Designing a nanobody against a Marinomonas DUF2384 protein

A phenylalanine at the very end of the chain is the most distinctive residue of this site on the target, a DUF2384 domain-containing protein from Marinomonas. All structures and binding outcomes here are computed predictions, and none comes from an assay.

Target sequence: MTNETAPYLKAITFCISWLADQASDEKWALSDEEVCQLLGGAPLSSWHEWKKMAKDKKQFELNQDVIDRLILLLKIHESIAMSAPSGAIYDFFKRPINHPTFEGKSAKESLLLDNSMDNLNRIMLFFRSRIF

Starting nanobody: QVQLVETGGGLVQAGGSLRLSCVASGGTSSIRNVGWFRQAPGKERDFVAGILRSNGATYYQDSVKGRFTISRDNAKNTVYLQMNSLKPEDTAVYYCKAVLRGSRPYDENGQVWGRGTLVTVSS

Structure prediction before any mutation:
């Protein structure tokens, strides 16, 4: 095994484990089905397998679309964490935001209604613009 | 309310340096984070550098890393942008922006812009 394989596995293992925890009721409150929607319509069986492989530190692969979506979701979380009041960072993913970008919806609702890469980028860029 | 004034712009030869200042006045305790943006002619306003109030962490656009440094003097309510090794591509109006504390951090009144200062880098 080359060093290039180990960094890839570490990265995707972190991202899957992070999203599994982030989906908890006290954080983003996403069902497994909703997580699959955000991952581009990933099969539920795949999501369960990825979580198991990441937990057991086993090798697995993700296609590039899933990796890109995981990175965007992580960037959304990080941007909210850097721009929102402490203690409310998970709430602001779920709370309707009074801005034309959201049309009366939360980020969660917007992404579940339109899980396109364009919408993921649009929502990420909005929160990133409010850091600075 | 909060007001931001940029100074330090001007004409400089390629390879030269400038230091921009962003002086905040009015309810400055409501300022959370500060960023520098720039707008070249015919282009959109782009992020350059930012600094977090909470821990002083700094962030830079890739094209300016190693050349530009953002810093803060809280006693003077001033944020600086030290620009070294300037290139003609850095020519733009530079804007300071502050993100404000509040219960509605994502509406339009949660941030304030300065009027900008022109930086021209001649080849």
């Amino acid at each position: 095994m080359t060093n290039e394989t180990a960094p890839y596995l570490k990265a995707i293992t972190f991202c899957i484990s992070w999203l599994a925890d982030q989906a908890s009721d006290e954080k983003w409150a996403l069902s497994d089905e909703e997580v699959c929607q955000l991952l581009g319509g990933a099969p539920l069986s795949s999501w369960h397998e990825w979580k198991k492989m990441a937990k057991d530190k086993k090798q697995f692969e993700l296609n590039q679309d899933v990796i890109d979506r995981l990175i965007l979701l992580l960037k959304i979380h990080e941007s909210i964490a850097m721009s929102a009041p402490s203690g409310a960072i998970y709430d602001f993913f779920k709370r309707p935001i009074n801005h034309p970008t959201f049309e009366g919806k939360s980020a969660k609702e917007s992404l579940l209604l339109d899980n396109s890469m364009d919408n993921l980028n649009r929502i990420m860029l909005f929160f990133r613009s409010r850091i600075f | 309310q909060v007001q931001l004034v940029e100074t330090g712009g001007g004409l400089v030869q390629a390879g030269g340096s400038l230091r921009l200042s962003c002086v905040a006045s009015g309810g400055t305790s409501s300022i959370r984070n500060v960023g520098w943006f720039r707008q070249a002619p015919g282009k959109e306003r782009d992020f350059v550098a930012g600094i977090l109030r909470s821990n002083g962490a700094t962030y830079y656009q890739d094209s300016v890393k190693g050349r530009f440094t953002i810093s803060r003097d809280n006693a003077k309510n001033t944020v600086y942008l030290q620009m070294n090794s300037l290139k003609p591509e850095d020519t733009a109006v530079y804007y300071c922006k502050a993100v404000l504390r509040g219960s509605r951090p994502y509406d339009e009144n949660g941030q304030v812009w300065g009027r900008g200062t022109l930086v021209t880098v001649s080849s």

Numbering runs sequentially along each chain, not by an antibody scheme. Target residues are marked as such, and all others belong to the nanobody. At the start, Asn33, Phe37, Phe47, Leu52, Tyr59, Lys97 and Val99 surround that terminal residue, target Phe132, while the CDR3 loop reaches toward target Phe92, Phe126, Phe127 and Arg130. Each variant is made from, and compared with, the best design so far, called the parent.

Q: In CDR3, Ser103 grazes target Phe92 and Arg95, while Pro105 rests on target Phe92 and hydrogen-bonds through its backbone to target Arg130. With glutamate in place of Ser103 and leucine in place of Pro105, is predicted binding worse than the parent's?

A: No, it is better, and this becomes the parent. The Glu103 backbone bonds to target Arg95, and Leu105 keeps proline's contacts while adding target Ser83 and Ala84. An acid near arginine and a longer nonpolar side chain may both help, but their effects cannot be separated.

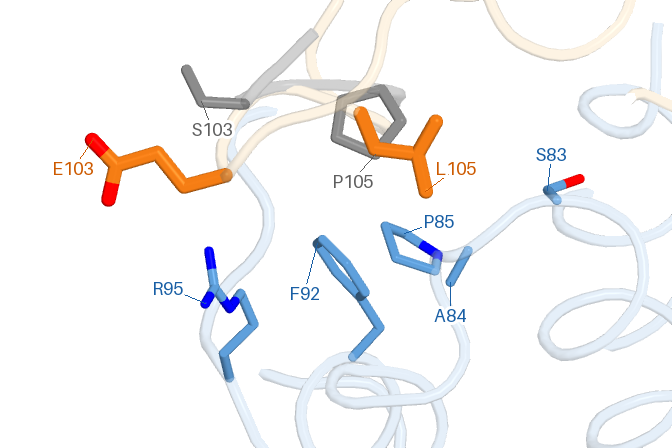
Glu103 and Leu105 (orange) replace serine and proline (gray) near target Ser83, Ala84, Phe92 and Arg95 (blue). Only one of the repeated predictions is pictured each time, with dashes for its possible hydrogen bonds; the text follows the consensus of the predictions, so the two can differ.

Q: Leu52 in CDR2 lies against target Met82 and Phe132. Is the variant with tyrosine in place of Leu52 predicted to be worse at binding?

A: No, it is better, and the tyrosine is carried forward. Tyr52 touches only target Phe132, but Arg32 gains hydrogen bonds to the backbone of target Arg130 and Ile131, and Lys97 to that of target Ser129. The ring may seat the target's tail more favorably, outweighing lost contacts with target Met82.

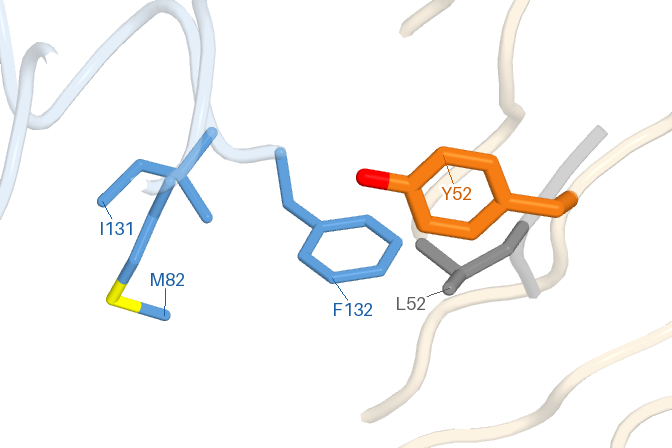
Tyrosine in place of Leu52, with the old binder overlaid on the new pose, beside target Met82, Ile131 and Phe132.

Q: Gly50 in CDR2 only brushes target Phe132. Is tyrosine in place of Gly50 a predicted upgrade?

A: No, a downgrade. Tyr50 meets target Phe132, but Asn33, Tyr52 and Tyr59 all lose it. The new ring probably fills space that the target's ring needs.

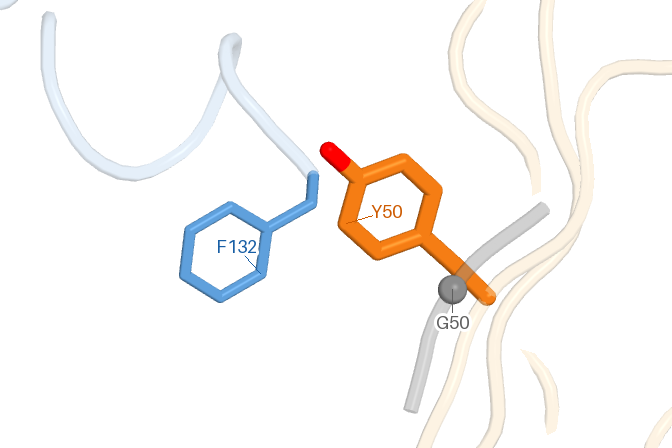
Tyrosine in place of Gly50, beside target Phe132.

Q: In CDR3, Arg104 has no lasting target contact, while Gln111 touches and hydrogen-bonds to target Arg130. Is predicted binding diminished with leucine in place of Arg104 and tryptophan in place of Gln111?

A: Yes, greatly, and no reliable complex emerges. Tryptophan may be too bulky beside target Arg130, though the loss of Arg104 could also matter.

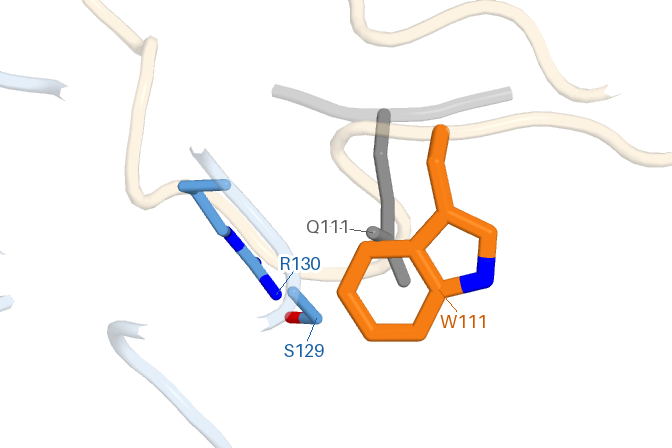
Tryptophan in place of Gln111, with target Ser129 and Arg130.

Q: Arg32 in CDR1 bonds to the backbone of target Ser83, Arg130 and Ile131. Tyr106 in CDR3 nestles among target Ser83, Ala84, Phe92, Phe126, Phe127 and Arg130, hydrogen-bonding to the serine and the alanine's backbone. With isoleucine in place of Arg32 and glutamate in place of Tyr106, is predicted binding tighter or looser?

A: Far looser, with no trustworthy placement of the nanobody. A charge in a largely aromatic pocket is a likely cost, although isoleucine also gives up arginine's ability to bond.

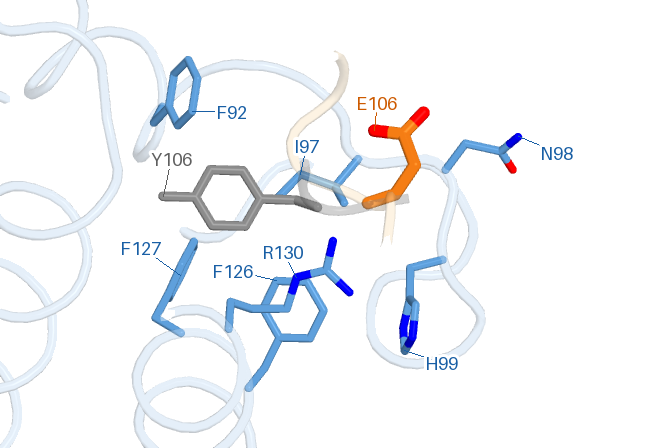
Glutamate in place of Tyr106, with target Phe92, Phe126, Phe127 and Arg130.

Q: Asn33 in CDR1 contacts target Phe132, and the backbone of Asp107 in CDR3 bonds to target Arg130. Are tyrosine in place of Asn33 and glutamine in place of Asp107 tolerated without loss of predicted affinity?

A: No, much is lost. Both positions keep their contacts, and Tyr52 gains a bond to the target Ile131 backbone. However, Tyr52 leaves target Phe132, and Arg32 loses its bonds to target Ser83 and Ile131. Crowding by Tyr33 or removal of the negative charge could be responsible.

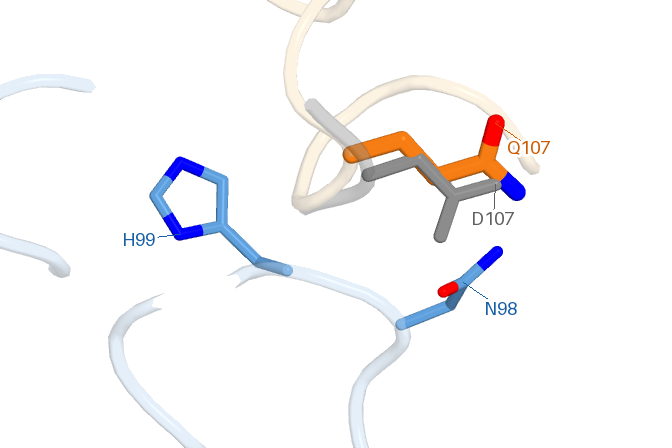
Glutamine in place of Asp107, near target Asn98 and His99.

Q: Asn33 sits against target Phe132, which Gly50 scarcely reaches. With arginine in place of Asn33 and tryptophan in place of Gly50, is the nanobody predicted to bind worse?

A: Yes, far worse, and its position on the target is uncertain. Both side chains grow considerably, so together they may overfill the pocket for target Phe132.

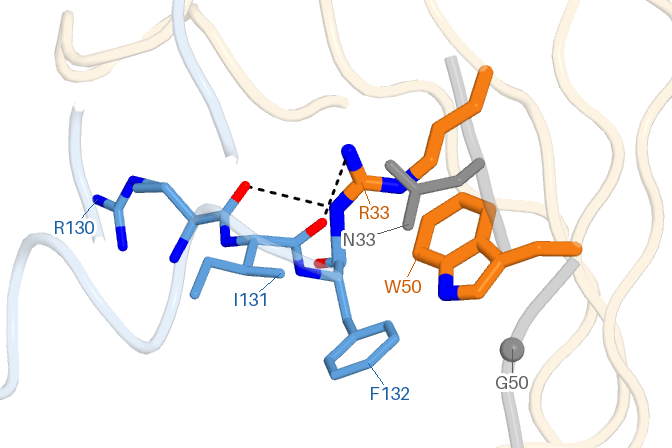
Arginine in place of Asn33 and tryptophan in place of Gly50, with target Arg130, Ile131 and Phe132.

Q: Tyr52 contacts target Phe132, and Val99 in CDR3 touches both target Arg130 and Phe132. Is the variant with valine in place of Tyr52 and glutamine in place of Val99 predicted to be worse at binding?

A: Yes, it is worse. Val52 still reaches target Phe132, but Gln99 keeps only target Arg130, and Arg32 loses its bond to that arginine's backbone. Despite new contacts from Leu105 and Tyr106, a smaller, more polar lining probably suits the target's terminal ring less well.

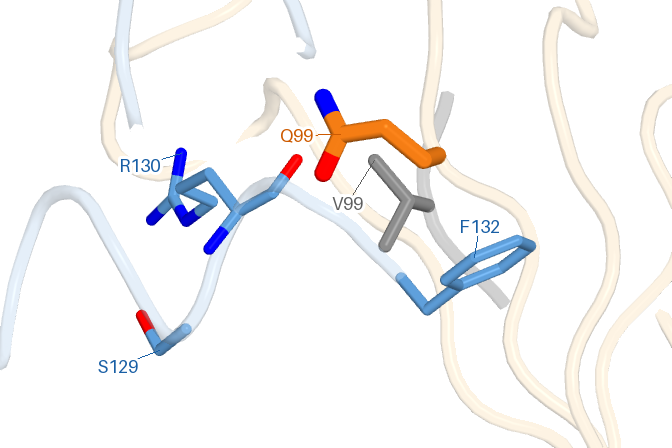
Glutamine in place of Val99, with target Ser129, Arg130 and Phe132.

Q: Tyr106 lies among the target's phenylalanines and bonds to target Ser83 and Ala84. Is isoleucine in place of Tyr106 a predicted upgrade?

A: No, a large downgrade. Ile106 keeps target Phe92, Phe126 and Phe127 and adds target Arg95 and Ile97, but loses target Ser83, Ala84 and Arg130. A short, branched side chain apparently cannot span the pocket as a ring does.

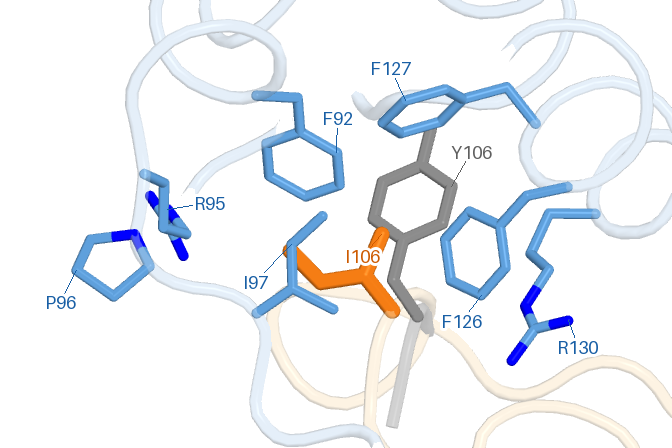
Isoleucine in place of Tyr106, with target Phe92, Arg95, Ile97, Phe126 and Phe127.

Q: Val99 touches target Arg130 and Phe132, and Tyr106 occupies the target's aromatic pocket. Is predicted binding diminished with serine in place of Val99 and asparagine in place of Tyr106?

A: Yes, severely, and no dependable binding arrangement is found. Smaller polar side chains probably leave nonpolar surface uncovered at both places.

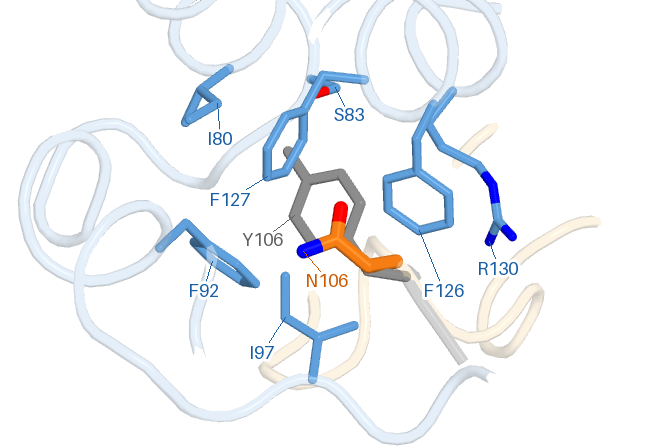
Asparagine in place of Tyr106, with target Ser83, Phe92, Phe126 and Phe127.

Q: Gly50 skims target Phe132, while Val99 contacts both it and target Arg130. With phenylalanine in place of Gly50 and tryptophan in place of Val99, is predicted binding tighter or looser?

A: Much looser, with no convincing complex. Aromatic partners can suit a phenylalanine, but these rings probably leave it too little room.

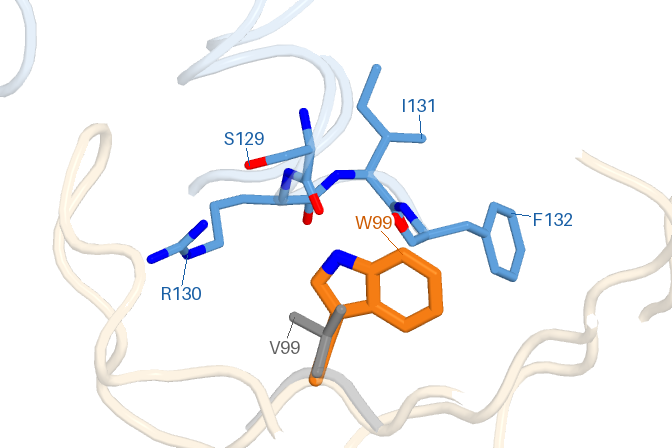
Tryptophan in place of Val99, overlaid on the parent's pose, with target Arg130, Ile131 and Phe132.

Q: Tyr106 sets its ring in the aromatic pocket and hydrogen-bonds to target Ser83 and Ala84. Is phenylalanine in place of Tyr106 tolerated without loss of predicted affinity?

A: No, the loss is large. Phe106 touches the same residues but lacks those hydrogen bonds. Elsewhere, Asn33 leaves target Phe132 and Tyr52 bonds to the target Ile131 backbone. The hydroxyl seems important in this parent.

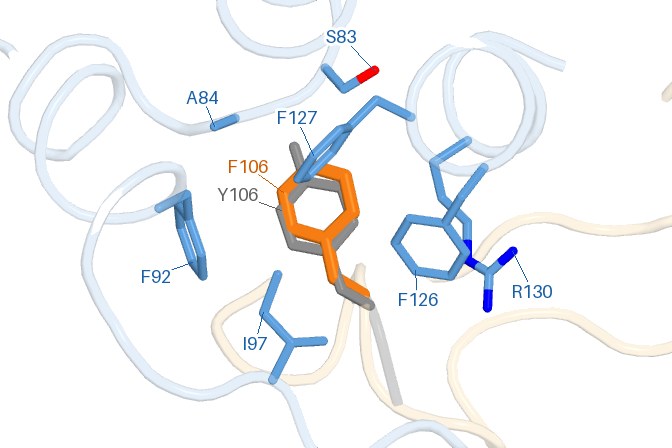
Phenylalanine in place of Tyr106, with target Ser83, Ala84, Phe92, Phe126 and Phe127.

Q: Arg32 bonds to the backbone of target Ser83, Arg130 and Ile131, and Asp107 uses its own backbone to bond to target Arg130. With leucine in place of Arg32 and glutamate in place of Asp107, is predicted binding worse?

A: No, it is about the same, and the parent stays. Leu32 merely leans on target Ser83, while Glu107 keeps the backbone bond and the charge. Tyr52 and Tyr59 gain target Met82, and Tyr52 bonds to target Ile131, perhaps offsetting the lost arginine bonds and Val99's departure from target Phe132.

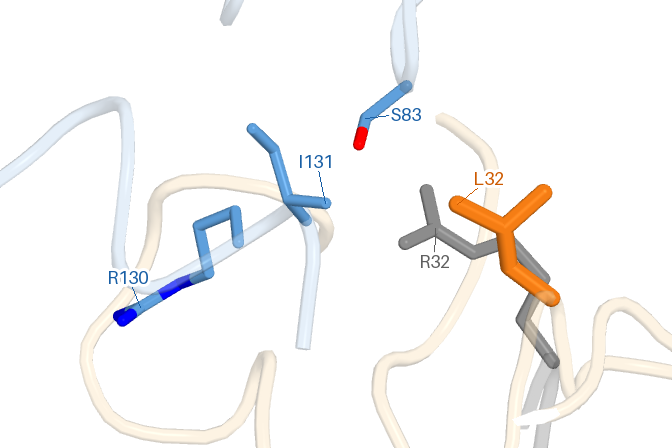
Leucine in place of Arg32, with target Ser83, Arg130 and Ile131.

Q: Leu105 touches target Ser83 and Arg130, bonding to the latter through its backbone, and Gln111 touches and bonds to the same arginine. Is the variant with threonine in place of Leu105 and serine in place of Gln111 predicted to be worse at binding?

A: No, it is better, and it becomes the parent. Both new residues contact target Arg130, and Thr105 keeps the backbone bond. The glutamine's bond and the leucine's contact with target Ser83 disappear, so contacts do not explain the gain.

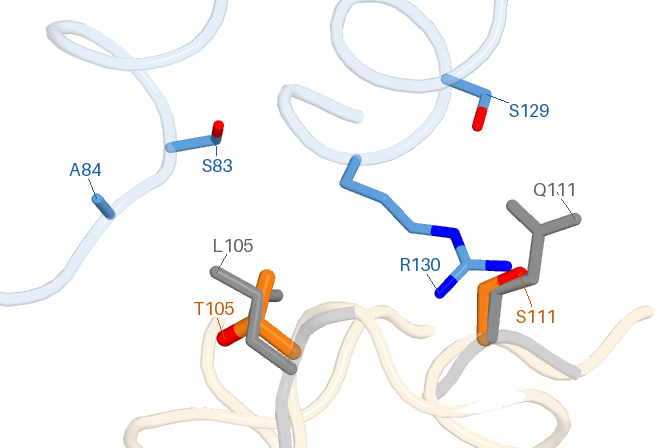
Threonine in place of Leu105 and serine in place of Gln111, with target Ser83, Ser129 and Arg130.

Q: Gly35, at the end of CDR1, grazes target Phe132. Tyr106 fills the aromatic pocket and bonds to target Ser83, Ala84 and Arg130. Is serine in place of Gly35, with phenylalanine in place of Tyr106, a predicted upgrade?

A: No, more of a sidegrade, and neither mutation is kept. Ser35 stays marginal, and Phe106 keeps the packing without the hydrogen bonds. The hydroxyl's value evidently depends on context. Ser35 or the changed parent may compensate, but the contacts do not show how.

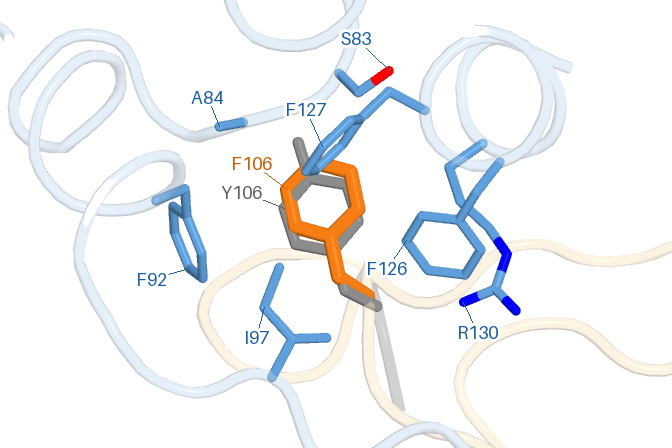
Phenylalanine in place of Tyr106, with target Ser83, Ala84, Phe92 and Arg130.

Q: Val99 lies against target Arg130 and Phe132, and Tyr106 spans the aromatic pocket. Is predicted binding diminished with glutamate in place of Val99 and threonine in place of Tyr106?

A: Yes, sharply, and the nanobody cannot be placed reliably. Glutamate brings charge beside a nonpolar ring, and threonine is probably too small for the pocket. Either could account for the loss.

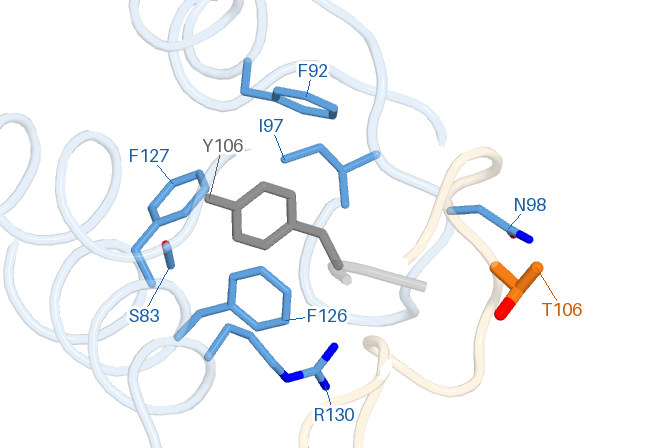
Threonine in place of Tyr106, overlaid on the parent's pose, with target Phe92, Phe126, Phe127 and Arg130.

The best design overall carries Tyr52, Glu103, Thr105 and Ser111. It is predicted to bind far better than the starting nanobody, with a confidently modelled interface.

Final sequence: QVQLVETGGGLVQAGGSLRLSCVASGGTSSIRNVGWFRQAPGKERDFVAGIYRSNGATYYQDSVKGRFTISRDNAKNTVYLQMNSLKPEDTAVYYCKAVLRGERTYDENGSVWGRGTLVTVSS

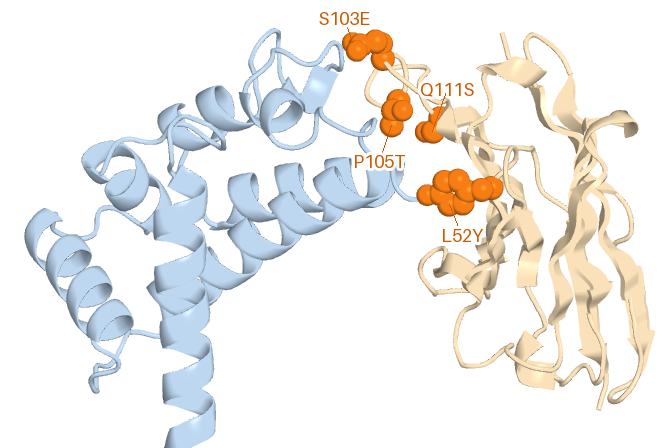
The final complex, with the target pale blue, the nanobody pale orange and side chains that differ from the start as orange spheres.

The predictions favor a binder that encloses target Phe132 without crowding it. Phe37, Phe47, Tyr52 and Tyr59 provide aromatic walls, joined by compact Asn33 and Val99, with glycine leaving room at position 50. Lys97 and Arg32 hydrogen-bond to the backbone of the target's tail, though Arg32 appears replaceable.

In the pocket formed by target Phe92, Phe126 and Phe127, they favor an aromatic ring at position 106, most dependably tyrosine, which also bonds to target Ser83 and Ala84. Target Arg130 is held by backbone bonds from positions 105 to 107 and flanked by small, polar Thr105 and Ser111. Glu103 forms a salt bridge with target Arg95.

The predictions argue against rings at position 50 and nonaromatic residues at 106. Variants that enlarge 33 or 111, replace Val99 or neutralize 107 also fare poorly, although each of those mutations comes paired with another.